Student: Which surface of the target, the gammaproteobacterial ribosomal protein uL23, does this antibody Fv cover?
The target is: MKTELYSIIKSPYLTEKVSSLMGESNQYAFKVDINATKLQVKKAIEGYFSVDVEDVNIIKVKGKTKRSRYRIRKKSDWKKAYVKLADGQSIEVTSE
The starting binder is: VH: EVQLVESGGGLVQPGGSLRLSCAASGFTFRDYKMHWVRQAPGKGLEWVGLIIVMFRFIIYDPKFQDRATISADNSKNTAYLQMNSLRAEDTAVYYCARGDGHYIDYWGQGTLVTVSS VL: DIQMTQSPSSLSASVGDRVTITCRASRDIRDLLNWYQQKPGKAPKVLIYYADNLAEGVPSRFSGSGSGTDYTLTISSLQPEDFATYYCLQLRRLPGTFGQGTKVEIK

Backbone model:
Amino acid sequence: MKTELYSIIKSPYLTEKVSSLMGESNQYAFKVDINATKLQVKKAIEGYFSVDVEDVNIIKVKGKTKRSRYRIRKKSDWKKAYVKLADGQSIEVTSE
Amino acid sequence: EVQLVESGGGLVQPGGSLRLSCAASGFTFRDYKMHWVRQAPGKGLEWVGLIIVMFRFIIYDPKFQDRATISADNSKNTAYLQMNSLRAEDTAVYYCARGDGHYIDYWGQGTLVTVSS
Amino acid sequence: DIQMTQSPSSLSASVGDRVTITCRASRDIRDLLNWYQQKPGKAPKVLIYYADNLAEGVPSRFSGSGSGTDYTLTISSLQPEDFATYYCLQLRRLPGTFGQGTKVEIK
Repeated sequence: MKTELYSIIKSPYLTEKVSSLMGESNQYAFKVDINATKLQVKKAIEGYFSVDVEDVNIIKVKGKTKRSRYRIRKKSDWKKAYVKLADGQSIEVTSE
Repeated sequence: EVQLVESGGGLVQPGGSLRLSCAASGFTFRDYKMHWVRQAPGKGLEWVGLIIVMFRFIIYDPKFQDRATISADNSKNTAYLQMNSLRAEDTAVYYCARGDGHYIDYWGQGTLVTVSS
Repeated sequence: DIQMTQSPSSLSASVGDRVTITCRASRDIRDLLNWYQQKPGKAPKVLIYYADNLAEGVPSRFSGSGSGTDYTLTISSLQPEDFATYYCLQLRRLPGTFGQGTKVEIK
């Protein structure tokens, strides 16, 4: 079953702090679909960026609880993926 | 249904600049990659670069890195290729093409750029 | 960069012939090899993607095979509309690279 690449990766999660720390280890962070697997993330990143992915680590981030005047809401859980690229490869995203 | 229309080609003097446009329709532009490929008269296909529209990730063949600029305007469903410091060997038909994963699935009809005195 | 070596550079064939075109990559491209057909004055058109997947609307006489570094496009019974130039393309690694092309001509 072929997975649509753009449905797996939601956005880059590339803060200056993350980029600095991950650049030394050649890792990048992305917000991914809540149901994404390591294999799906690997294939999506490789398809999007034409890079070789050596490893993927996924962290499920629990949604925060917020109060409004009349109810309590919980933000949805989400997933963050740390993706390690093969040596000598990089991803650079140009900001608008 | 899927259409890609290049424009902006024409005659340019050596050392000049040119901006090519690729108007896309029939698909969700921001979900795809847009490639630029050129073909000198009587020659083979040569990859210039691409943009991943959603992430603004831009990659060039190194030989164009210092004088080409690829960009996109998602509100206009349009990709752009700016070429500077043009030389005679840059004379070619320039194609834009839609990328999906690791292949190109649709091509425009191309626009001719001629670099001549 | 990954180099693509395509052969032959040209061939002459008759309608009905079996035609085979090869591409060799300088490194493993994990079946991410694509084949394109280009007729004179026209844009290229995808035939085969990811080594052996036939693109929509492409006649079944076209097939792809291969793995690793060695890939083949086969036309089982050449038709008049198949006289064109054929290119392979890899996009496993950027920059993308095309083979030099194979011109298929009428004998």

Tutor: It covers a helix end at Glu46 to Phe49, the following loop, and stretches near both termini. Binder residues carry H: or L: for heavy or light chain, target residues have no prefix, and numbering is sequential along each chain. All structures and binding outcomes here are computed predictions, never measurements.

Student: With that as our template, is H:F55I + H:I58Y + L:L91Q a help, a hindrance, or neither?

Tutor: A large predicted hindrance. In the template, H:Phe55 of CDR-H2 lies against the largely hydrophobic patch of Ile9, Pro12, Tyr48 and Phe49, and L:Leu91 makes a backbone hydrogen bond to Ser50. The variant cannot be placed reliably, so the cause stays open.

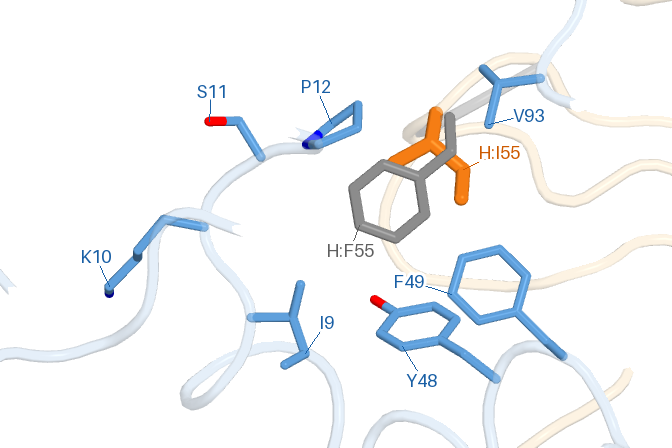
H:F55I, overlaid on the earlier pose, near Ile9, Pro12, Tyr48 and Phe49, with the old side chain gray, the new orange and target residues blue. These views use one predicted model apiece and draw its polar contacts as dashes; the text goes by what most predictions agree on, which may be fewer bonds.

Student: Say what H:I52L + L:Y49H + L:R93K does to the interaction.

Tutor: It loosens it, in the prediction. H:Ile52 rests on Tyr48 and Phe49, and L:Arg93 of CDR-L3 forms a salt bridge with Asp52. Both replacements are conservative, but without a dependable pose I cannot blame either, or the framework mutation.

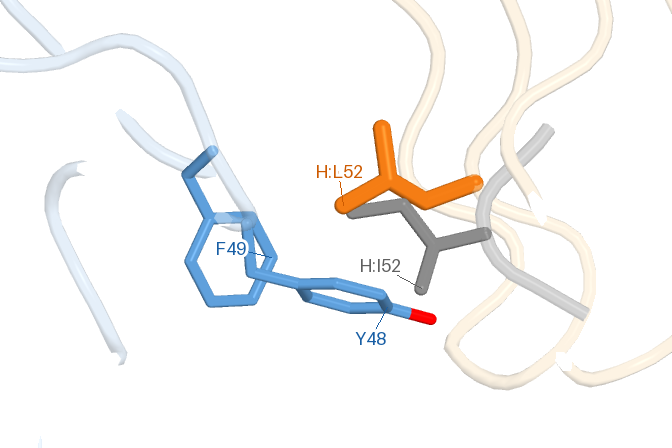
H:I52L beside Tyr48 and Phe49.

Student: Is H:F55D + L:Y49E + L:Y50E + L:R92Y expected to enhance or reduce affinity?

Tutor: It is expected to do neither. H:Asp55 trades hydrophobic packing for a hydrogen bond to Tyr48, and L:Tyr92 gives up a salt bridge with Asp52. The binder shifts, bringing H:Phe57 against Pro12 and Val93, which may compensate. The template stays.

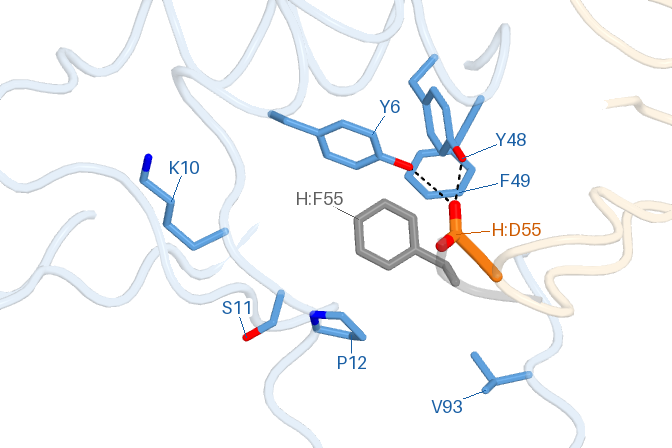
H:F55D near Pro12, Tyr48 and Phe49.

Student: How would H:D31Y change the interaction?

Tutor: It would strengthen it greatly, by prediction. This CDR-H1 position touches Tyr6 before and after, but an aromatic ring probably offers Tyr6 a broader, less polar partner than a carboxylate does. This becomes the template.

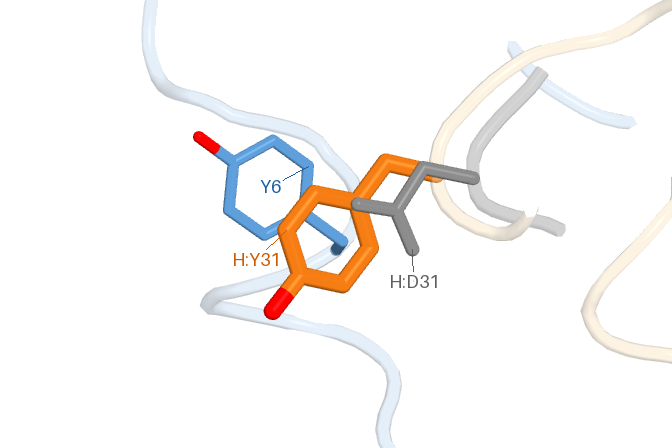
H:D31Y beside Tyr6.

Student: What is the expected outcome of H:K33N + H:F55P + H:G101E?

Tutor: Binding is likely much impaired, and no credible pose emerges. Asparagine may be too short to replace H:Lys33, which hydrogen-bonds to the backbone of Gly47 and Tyr48. Proline removes the ring at H:55, and glutamate adds bulk near Leu5 and Gly47. Any could contribute.

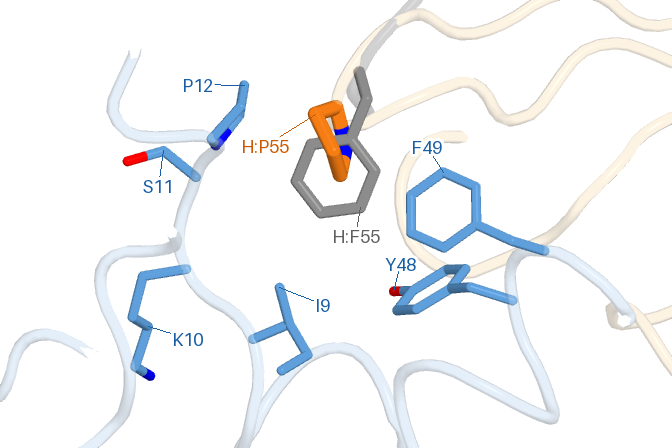
H:F55P, overlaid on the earlier pose, near Ile9, Pro12, Tyr48 and Phe49.

Student: Your verdict on H:R56W + H:D100W + H:H102S + L:L91Y?

Tutor: A severe hindrance, as modelled. In the template's CDR-H3, H:Asp100 pairs with Lys2 and H:His102 hydrogen-bonds to the Glu46 backbone. Tryptophan lacks the charge and serine the reach, though the variant's placement is too uncertain to confirm either explanation.

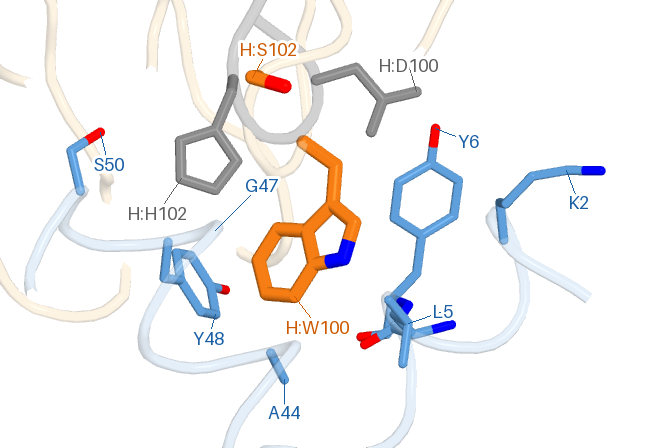
H:D100W + H:H102S near Lys2, Leu5, Gly47 and Ser50.

Student: What does H:M54L + H:F57Y + L:A55E do?

Tutor: It tightens the predicted interaction. H:Leu54 settles against Ile9, which methionine only grazed. H:Tyr57 keeps the ring contacts with Phe49, Ile91 and Glu92 and adds a hydrogen bond to the Glu92 backbone. L:Glu55 has no steady partner. The pose also shifts, so credit cannot be assigned, and all three enter the template.

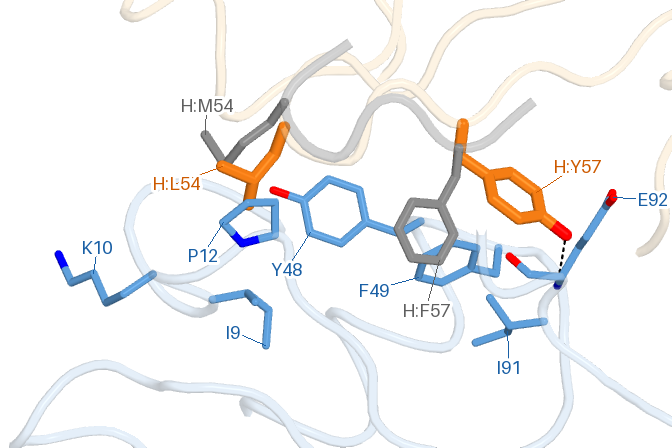
H:F57Y + H:M54L near Ile9, Phe49, Ile91 and Glu92.

Student: Is H:H102F + L:R30G + L:R93H expected to raise or lower affinity?

Tutor: It is expected to lower it sharply. H:Phe102 lies against Glu46, Gly47 and Ser50, but cannot donate histidine's hydrogen bond. Both light-chain arginines lose their salt bridges with Asp52, and L:Arg93's bond to the Ser50 backbone goes too. The added packing apparently cannot repay these losses.

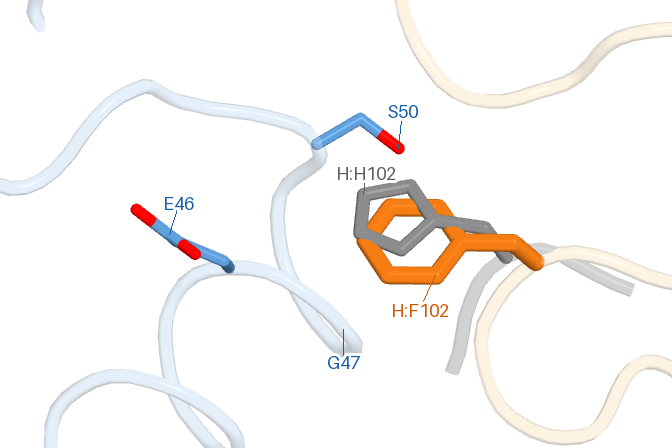
H:H102F beside Glu46, Gly47 and Ser50.

Student: How would H:D105N + L:Y49F + L:Y50F + L:L91W affect binding?

Tutor: It would weaken it greatly, in the model. L:Tyr50 of CDR-L2 hydrogen-bonds to Glu4 and L:Tyr49 touches Lys2; as phenylalanines, lacking hydroxyls, neither keeps its contact. L:Trp91 loses the backbone bond to Ser50, while H:105 has no steady contact either way. The lost hydrogen bonds are plausible causes.

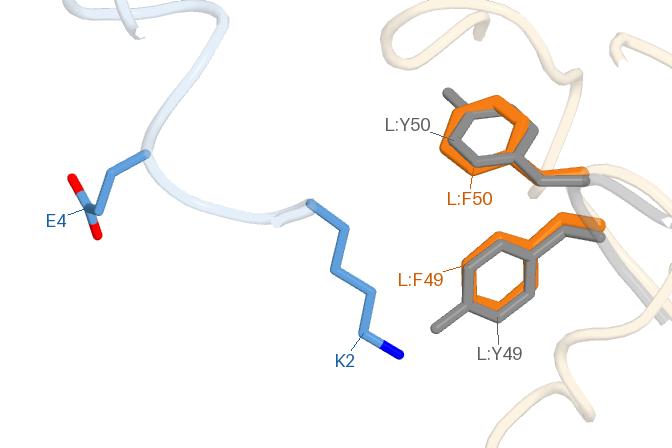
L:Y50F + L:Y49F near Lys2 and Glu4.

Student: What do you expect from L:L94N relative to the template?

Tutor: Likely comparable binding. Leucine rests on Ser50, whereas asparagine only brushes Phe49 and Ser50. Meanwhile H:Lys33 gains contact with Leu5, and H:Asp100 with Glu4. This CDR-L3 leucine seems dispensable, but the template is unchanged.

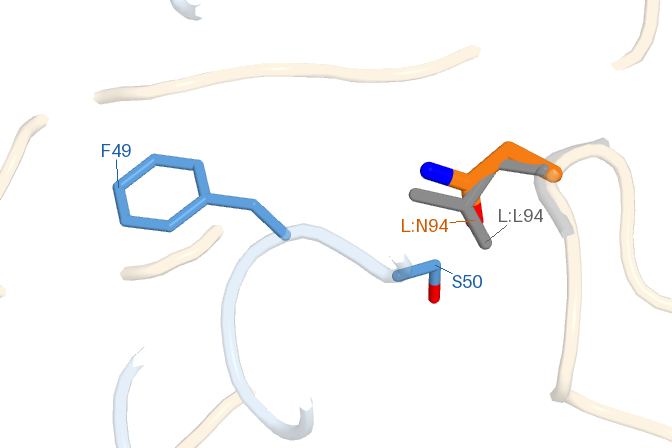
L:L94N beside Phe49 and Ser50.

Student: Does H:Y31D + H:L54S + H:H102N + H:Y106W help or hinder?

Tutor: It hinders badly, by prediction. H:Asp31 makes a backbone bond to Tyr6 but loses the ring's packing against Tyr6 and Ser7, and H:Ser54 lets go of Ile9. H:Asn102 bonds to Gly47 and Ser50 instead of Glu46. Reversing the earlier gain at H:31 probably explains part of the drop.

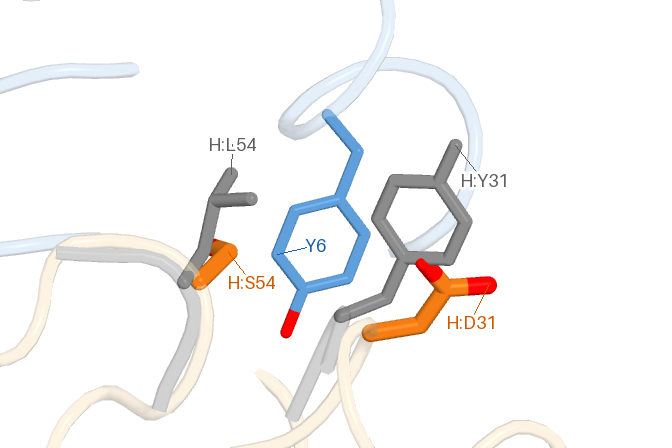
H:Y31D + H:L54S with Tyr6, the old binder overlaid on the new pose.

Student: Say what L:R93Y does.

Tutor: It loosens the modelled interaction. Arginine bridges to Asp52 and bonds to the Ser50 backbone, while tyrosine holds neither. L:Arg92 picks up a bond to that backbone, yet this seems insufficient. As a lone mutation, it suggests that positive charge belongs here.

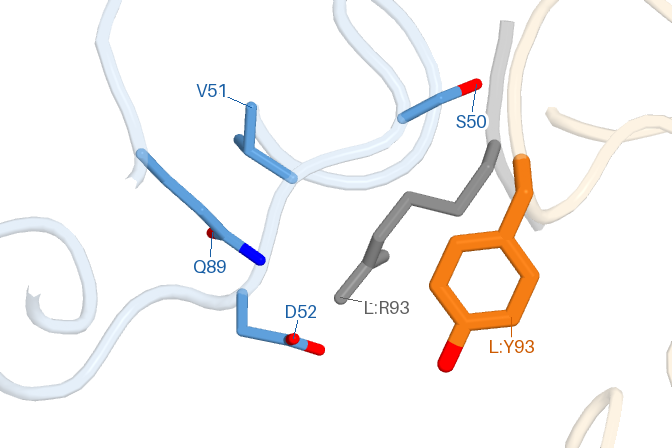
L:R93Y near Ser50, Asp52 and Gln89.

Student: Is H:V53A + L:Y49L + L:R92Y + L:L94N expected to enhance or reduce affinity?

Tutor: It is expected to enhance it. L:Tyr92 swaps a salt bridge with Asp52 for a hydrogen bond, L:Leu49 drops the Lys2 contact, and H:53 has no steady contact before or after. L:Asn94, neutral alone, again comes with new heavy-chain contacts to Glu4 and Leu5. These changes don't clearly explain the gain, but all four join the template.

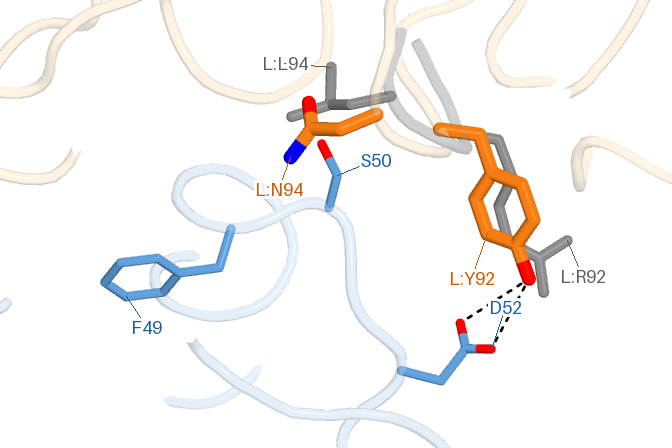
L:R92Y + L:L94N near Phe49, Ser50 and Asp52.

Student: How would H:T28L + H:Y31V + H:F55E + H:Y57F change things?

Tutor: It would weaken predicted binding greatly. H:Leu28 and H:Val31 still touch Tyr6, but the Ser7 contact goes. H:Glu55 keeps Pro12 and Tyr48 while losing Ile9, Phe30 and Phe49, and H:Phe57 retains only Phe49. Widespread loss of packing is the likely cause; charge at H:55 may not be the whole story, since aspartate was tolerated in a shifted pose.

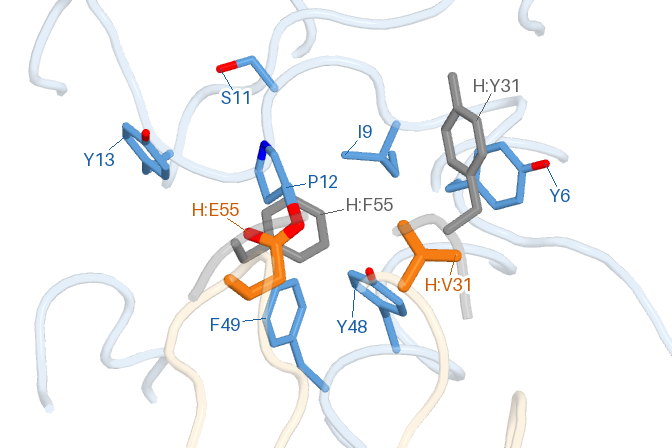
H:F55E + H:Y31V near Tyr6, Ile9, Pro12, Tyr48 and Phe49.

Student: And the expected outcome of H:Y31P + H:D100R + L:R30G?

Tutor: Likely impaired binding. H:Pro31 keeps Tyr6 but loses Ser7. H:Arg100 gains a salt bridge with Glu4, yet gives up aspartate's hydrogen bonds to the Glu4 and Leu5 backbone, perhaps because arginine's side chain donates where aspartate's accepts. L:Arg30 was only skimming Asp52, so I suspect the heavy-chain mutations more.

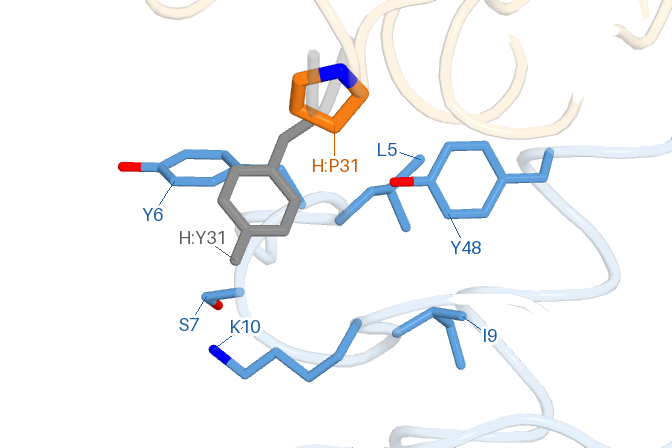
H:Y31P near Tyr6, Ser7 and Tyr48.

Student: Which design is best overall?

Tutor: The current template, predicted to bind far better than the start, with a confidently modelled interface. It carries H:D31Y + H:V53A + H:M54L + H:F57Y + L:Y49L + L:A55E + L:R92Y + L:L94N.
Its sequence is: VH: EVQLVESGGGLVQPGGSLRLSCAASGFTFRYYKMHWVRQAPGKGLEWVGLIIALFRYIIYDPKFQDRATISADNSKNTAYLQMNSLRAEDTAVYYCARGDGHYIDYWGQGTLVTVSS VL: DIQMTQSPSSLSASVGDRVTITCRASRDIRDLLNWYQQKPGKAPKVLILYADNLEEGVPSRFSGSGSGTDYTLTISSLQPEDFATYYCLQLYRNPGTFGQGTKVEIK

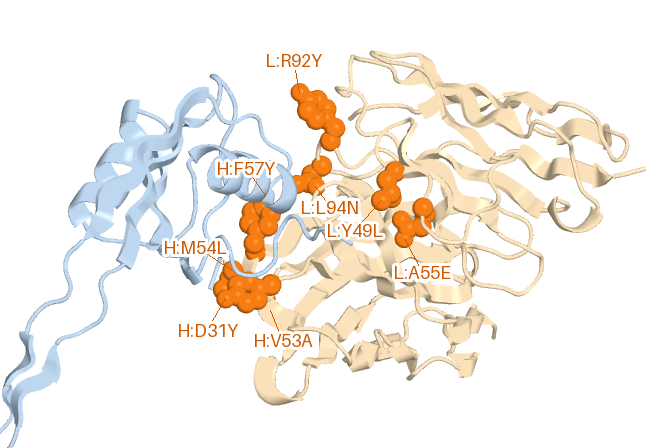
The final complex, with the target pale blue, the binder pale orange and side chains that differ from the start as orange spheres.

Student: So what does this target want from a binder?

Tutor: The predictions most clearly favor tyrosine at H:31 against Tyr6 and arginine at L:93 facing Asp52, each supported by a single mutation. On evidence from combined mutations, they favor hydrophobic cover for the patch around Ile9, Pro12, Tyr48 and Phe49, supplied by H:Ile52, H:Phe55 and H:Tyr57. They also favor hydrogen-bonding partners: H:Lys33 and H:His102 for the helix-end backbone, H:Asp100 for the N-terminal backbone, and L:Tyr50 for Glu4.

L:92 and L:94 look more forgiving. Avoid shrinking H:31, removing the charge at L:93, or trading those hydrogen bonds for bulk. Be wary of enlarging L:Leu91 too, although it never changed alone.